Shaping a nanobody against a Thermotogae cytoplasmic protein

A leucine on a helix, hydrophobic among largely polar and charged neighbours, marks the binding site on this target, a cytoplasmic protein from Thermotogae. All structures here are computed, and the outcomes reflect predicted interface quality, not measured affinity.

Target sequence: MERVIVTIEASMEGTVDNFLLMRHRDVEYLKEALVTDDFERMMEIVKNLNNEGRCCGFDFIASIGTKLFAAASEKNKLAAEICVDLFSWYMTRIRTEVFGE

Starting nanobody: QVQLVETGGGLVQTGGSLRLSCKASGRTSSIVTVGWFRQAPGKERDFVAKIIPLLERKTYADSVKGRFTISRDNASNMVYLLMNNLKPEDTAVYYCAATVGNFPRGTKPSEYDYWGQGTQVTVSS

Backbone model:
């Protein structure tokens, strides 16, 4: 399986690690929200993810956040489930490497 | 709520190798970081290595880089410290420690929530 390598500045290592740990937790909460059809909770979990993903250098996570927010706002469970599966898959593939260290 | 048990310590000659194991039990899903520390007689506990398992982020003290490798087995909740090219100054009690919560960045013992009882490593000349 191929990894998704994201290179980061040494000064950002802590910020990026915290961002990614929070996203692992978001995937778990989104899976719970899918089981209970809690579309409002899904929207709350991902509402800022576009901005946060872009700011930390994770445009694909930002894109998933936008698509999942839209699916949840339409109560489209199939589309939301596909987005959560993709988010879960992507989180298992990301690795970060620090430049110049 | 989390219990840690170290094994694998012992006596070894300079240049030798040992592998330490840390078995976690209890509410292990809450663990964010696992670290190894060591304490030589009369000294404070010093950082050796840590892993953030979800990120596969490994960090080593400068004195052990290139000689020690931290690794994790997800299925068994085991974290290992492979120690190669051991030197007399590596002699210490080695402790496994864990953090729960969001994200500890530290290498200070005070930042770790749970500790094992320790295992002695003695490196002879």
């Amino acid at each position: 399986m191929e990894r998704v390598i994201v290179t980061i500045e040494a000064s950002m290592e802590g910020t990026v690690d915290n961002f990614l740990l929070m996203r692992h937790r978001d995937v778990e909460y989104l899976k719970e929200a899918l089981v209970t059809d809690d579309f409002e909770r899904m929207m709350e979990i991902v509402k800022n993810l576009n901005n946060e993903g872009r700011c930390c250098g994770f445009d694909f996570i930002a894109s998933i956040g936008t698509k999942l927010f839209a699916a949840a706002s339409e109560k489209n469970k199939l589309a939301a489930e596909i987005c959560v599966d993709l988010f879960s898959w992507y989180m298992t593939r990301i690795r970060t490497e620090v430049f110049g260290e | 709520q989390v219990q840690l048990v170290e094994t694998g310590g012992g006596l070894v000659q300079t240049g030798g190798s040992l592998r330490l194991s840390c078995k976690a039990s209890g509410r292990t899903s809450s663990i964010v970081t696992v670290g190894w520390f060591r304490q030589a007689p009369g000294k404070e506990r010093d950082f050796v290595a840590k892993i953030i398992p979800l990120l596969e982020r490994k960090t080593y003290a400068d004195s052990v880089k290139g000689r020690f490798t931290i690794s994790r087995d997800n299925a068994s909740n085991m974290v290992y410290l492979l120690m190669n090219n051991l030197k007399p100054e590596d002699t210490a009690v080695y402790y496994c420690a864990a953090t729960v919560g969001n994200f500890p960045r530290g290498t200070k013992p005070s930042e770790y929530d749970y500790w094992g009882q320790g295992t002695q490593v003695t490196v002879s000349s």

Residues are numbered sequentially along each chain, not by an antibody scheme. At the start, the binder's CDR2 loop sets I52, L54 and L55 against that leucine, target L21, while CDR3 meets target N18 and R25. Each step mutates the reference, meaning the best design so far.

1. What does N102E do in the binder's CDR3? Prediction: The mutation is neutral, and the reference stays. N102 hydrogen-bonds to target R25, whereas glutamate lies against that arginine and forms a salt bridge. The charge pairing may only repay the cost of taking a carboxylate partly out of water.

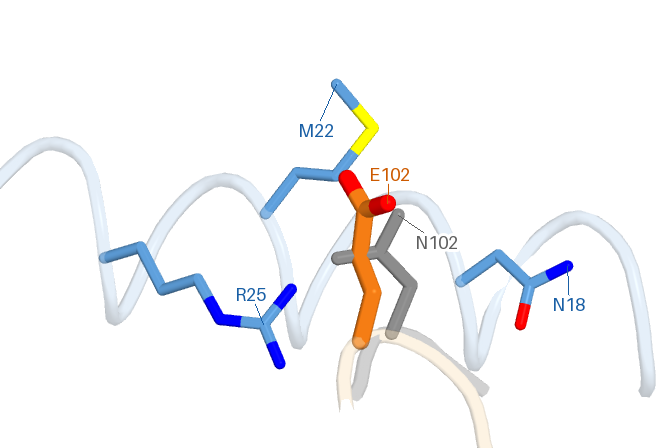
N102E beside target N18, M22 and R25, with the old side chain gray, the new one orange and target residues blue. Throughout, dashed lines are the polar contacts of just the one model drawn; the text follows the consensus of the predictions, so the two can differ.

2. What if R57I in CDR2 is paired with N102W? Prediction: A large loss, and the pair is dropped. The binder can no longer be placed reliably. Its R57 makes salt bridges to target E13 and D17 and hydrogen bonds to target T96, which isoleucine cannot supply. That is a plausible cause, but the bulky tryptophan, replacing a hydrogen-bond partner of target R25, may share the blame.

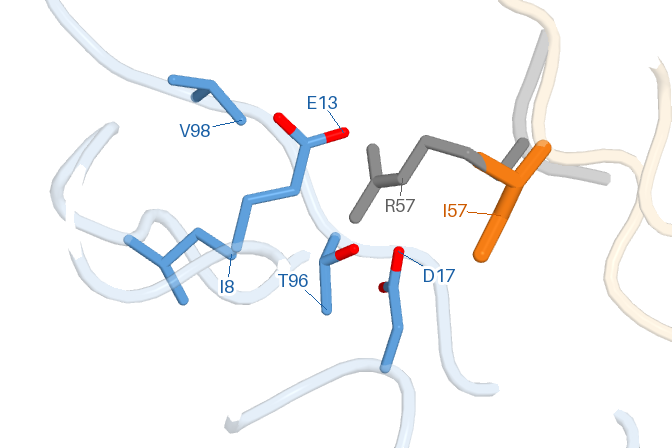
R57I, with the variant laid onto the earlier design's pose, near target I8, E13, D17, T96 and V98.

3. How does L55V fare in CDR2? Prediction: Little changes, so leucine stays. The shorter valine still touches target D17 and L20 but not L21, and binder R57 loses its hydrogen bond to the backbone of target T96. A smaller branched hydrophobic residue apparently covers enough of this helix surface.

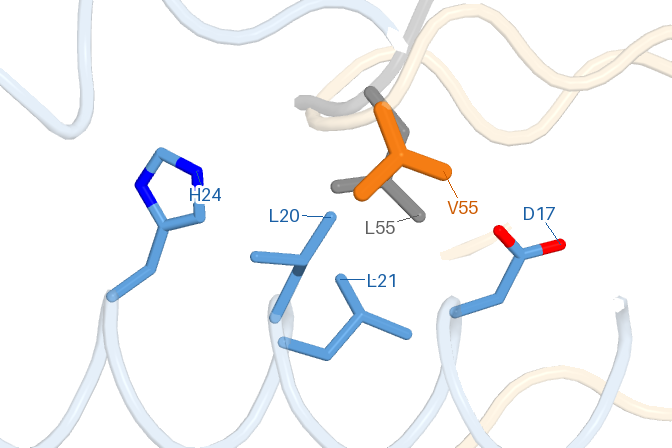
L55V with target D17, L20, L21 and H24.

4. What follows from T59R in CDR2? Prediction: A gain, and R59 joins the reference. Threonine has no lasting contact with the target, while arginine forms a salt bridge to target E13. Its length and positive charge probably suit the acidic patch that binder R57 already engages.

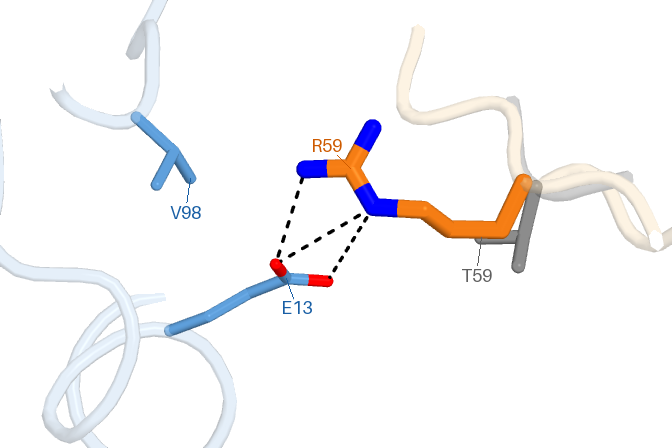
T59R with target E13 and V98.

5. How does CDR2 respond to L54D with R57K? Prediction: The pair is strongly deleterious and is not kept. No dependable binding pose emerges. Aspartate puts a charge where binder L54 rests on target L21 and H24. Lysine keeps the charge of R57 but lacks its broad guanidinium group, which may help link target E13, D17 and T96. Either mutation could be responsible.

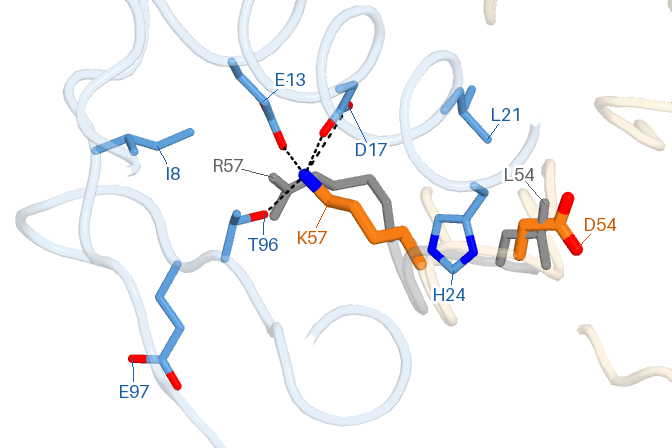
R57K and L54D among target residues including E13, D17, L21, H24 and T96.

6. What is the effect of F103L in CDR3? Prediction: It is neutral, leaving the reference as it is. The phenylalanine only grazes target N18, and leucine makes no consistent contact. The hydrogen bond from binder N102 to target R25 also disappears, suggesting that neither it nor the aromatic ring contributes much here.

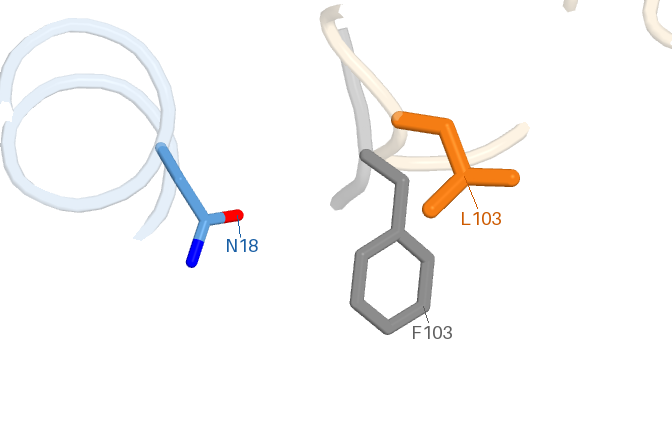
F103L beside target N18.

7. What happens with R59I? Prediction: The loss is large, so R59 remains. Isoleucine cannot form the salt bridge to target E13, and the binder's placement becomes uncertain. The missing bridge is not a full explanation, since the earlier threonine holds a pose without it. A purely hydrophobic side chain may also sit poorly beside the acidic patch.

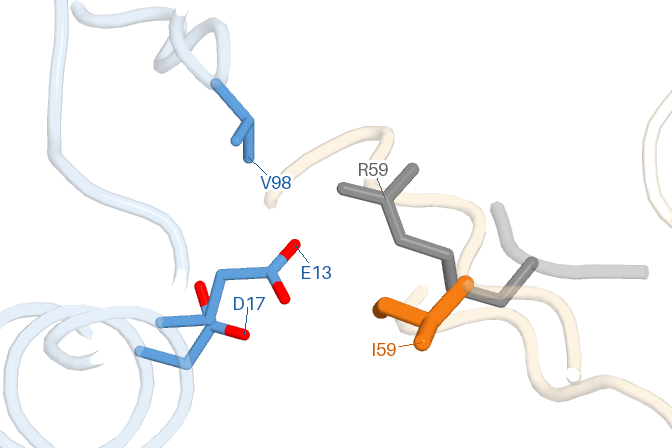
R59I with target E13, D17 and V98.

8. Where does L55G leave the design? Prediction: At a large loss, and the mutation is discarded. Leucine lies across target D17, L20 and L21, and with glycine the model finds no trustworthy arrangement of the complex. Since valine is tolerated, the position seems to need some hydrophobic bulk, though glycine may also loosen the loop.

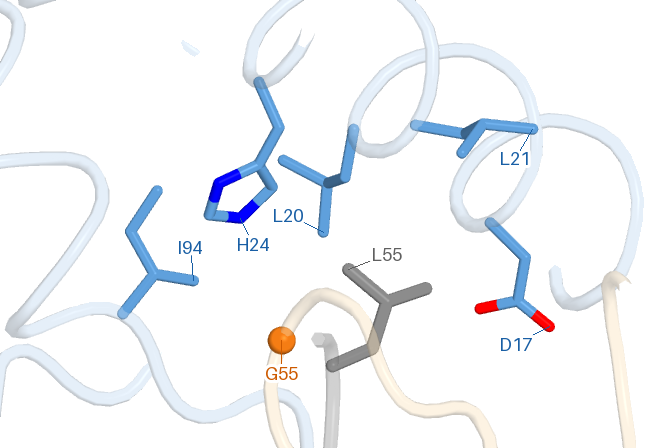
L55G with target D17, L20, L21, H24 and I94.

9. What comes of P104S in CDR3? Prediction: The mutation is beneficial and is carried forward. Proline rests against target L21, whereas serine hydrogen-bonds to target N18 through both backbone and side chain. Replacing proline frees a backbone NH and adds a hydroxyl, which probably suits the asparagine's polar amide.

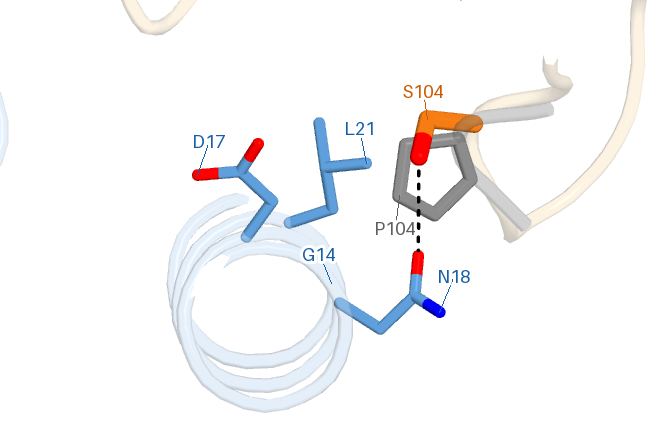
P104S with target G14, D17, N18 and L21.

10. What do N102P and S104D do together? Prediction: They bring a gain, and both enter the reference. P102 packs against target R25 in place of a hydrogen bond. D104 keeps only the backbone hydrogen bond to target N18, and binder R57 loses its salt bridge to target E13. Proline may steady CDR3, but the contacts do not clearly explain the gain, and neither mutation can be credited alone.

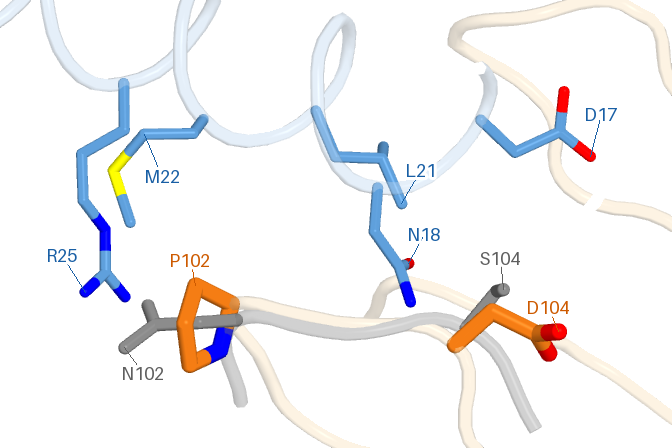
S104D and N102P with target D17, N18, L21, M22 and R25.

11. How does P102G compare? Prediction: It is deleterious, so proline stays. Glycine merely brushes target L21 and R25, where the proline ring sits against R25. Binder R57 regains its salt bridge to target E13 without making up the difference. Lost packing and a more flexible loop are both plausible costs.

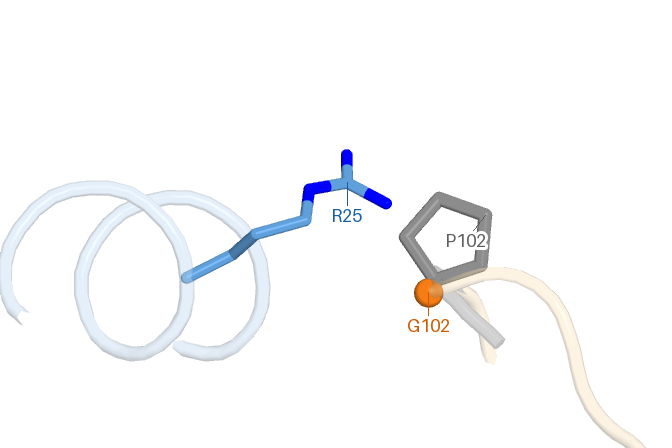
P102G beside target R25.

12. What does E56T change in CDR2? Prediction: A loss, and the reference holds. Glutamate forms salt bridges with target R3 and R95 and lies along R95, a strand residue. Threonine keeps no stable contact, probably because it is too short. Added contacts from binder R57 to target E13 and D17 do not compensate.

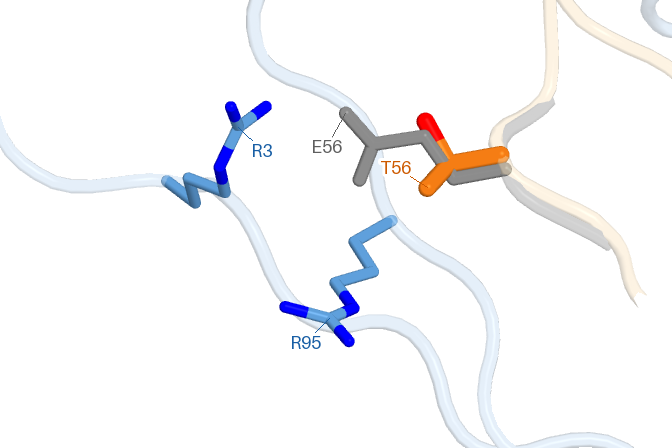
E56T with target R3 and R95.

13. What about L54I combined with E56D? Prediction: The combination is strongly deleterious, and neither mutation is kept. I54 still meets target H24 but loses L21. D56 retains the negative charge yet loses hold of target R3 and R95, although binder R57 again pairs with target E13. Shape and reach seem to matter even in conservative swaps, but the loss cannot be divided between them.

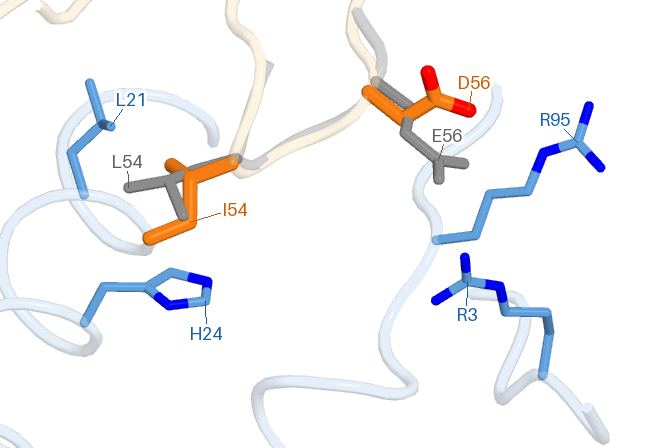
L54I and E56D with target R3, L21, H24 and R95.

14. How does CDR3 take D104W? Prediction: The result is a loss, so aspartate remains. Tryptophan lies against target G14 and D17, but the backbone hydrogen bond to target N18 is gone. Serine and aspartate both make that bond, which suggests that it is worth more than the large ring's packing.

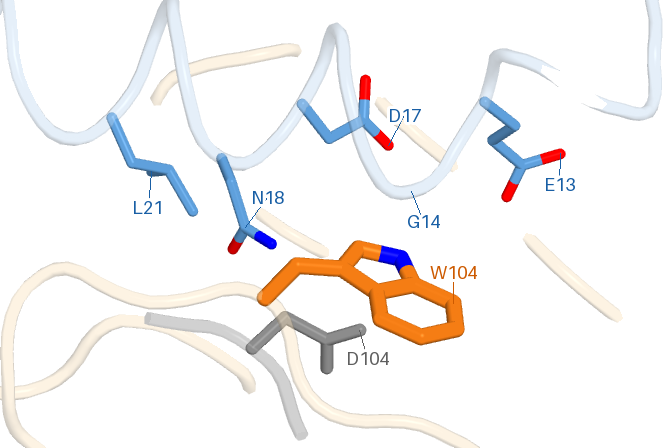
D104W with target E13, G14, D17, N18 and L21.

15. What results from L55V, E56W and F103L at once? Prediction: A gain, and all three join the reference. W56 gives up the salt bridges to target R3 and R95 and packs against target T92 and R95. V55 keeps the contacts with target D17, L20 and L21, and L103 those with target N18 and M22. Elsewhere, binder L54 adds a backbone hydrogen bond to target H24, while binder R57 and P102 settle against target D17 and M22, respectively. L55V and F103L are each neutral on earlier references, so tryptophan's broad face is a tempting explanation, but no variant isolates it.

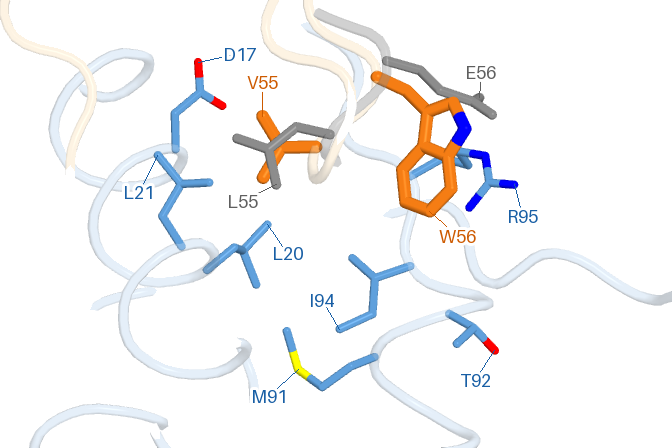
L55V and E56W among target residues including D17, L20, L21, T92 and R95.

16. What is the outcome of R57S? Prediction: The mutation is strongly deleterious, and arginine stays. Serine hydrogen-bonds to target D17 but loses the salt bridge there, along with the contacts to target E13 and T96. Binder I52 and R59 pick up target D17, and binder L103 bonds to target N18 through its backbone. Meanwhile, binder V55 leaves target D17 and binder P102 leaves target M22 and R25. Such widespread shifts suggest that R57 anchors the whole pose.

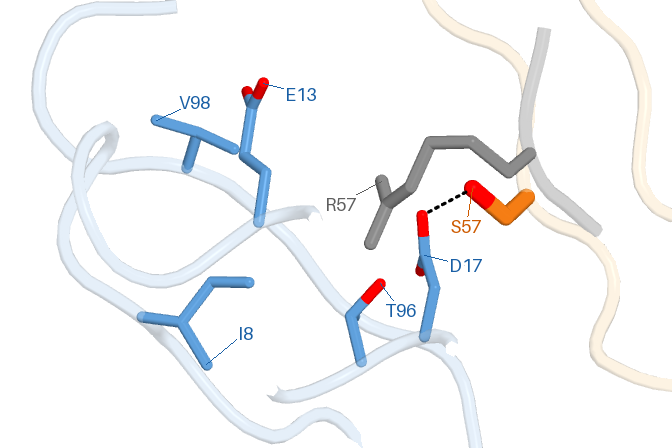
R57S with target I8, E13, D17, T96 and V98.

The best design overall is the reference from step 15, carrying L55V, E56W, T59R, N102P, F103L and P104D. It shows a large predicted gain over the start, and its interface is modelled with confidence.

Final nanobody: QVQLVETGGGLVQTGGSLRLSCKASGRTSSIVTVGWFRQAPGKERDFVAKIIPLVWRKRYADSVKGRFTISRDNASNMVYLLMNNLKPEDTAVYYCAATVGPLDRGTKPSEYDYWGQGTQVTVSS

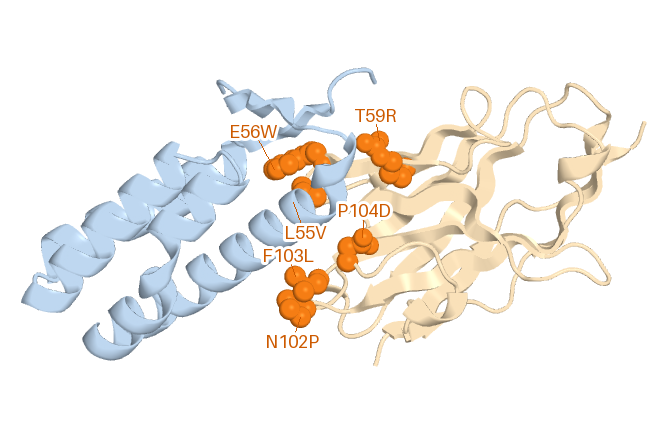
The whole final complex, with the target pale blue, the binder pale orange and side chains that differ from the start as orange spheres.

What does this target want from a binder? The predictions favor an interface carried mainly by CDR2. Arginine at binder position 57 ties target D17 on the helix to T96 on the strand, and another at 59 pairs with target E13 and E101. Hydrophobic binder residues V32, I52, L54 and V55 surround target L21, with either leucine or valine serving at 55. Binder position 56 appears to need enough reach to lie along target R95, as glutamate and tryptophan do. In CDR3, the predictions favor proline at 102 against target M22 and R25, and a small polar residue at 104 whose backbone can bond to target N18. Binder position 103 accepts phenylalanine or leucine.

The predictions disfavor serine at binder position 57, isoleucine at 59, glycine at 55 or 102, threonine at 56 and tryptophan at 104. The other replacements tried at 54 and 57, and aspartate at 56, also call for caution, although their predicted losses come only from paired mutations.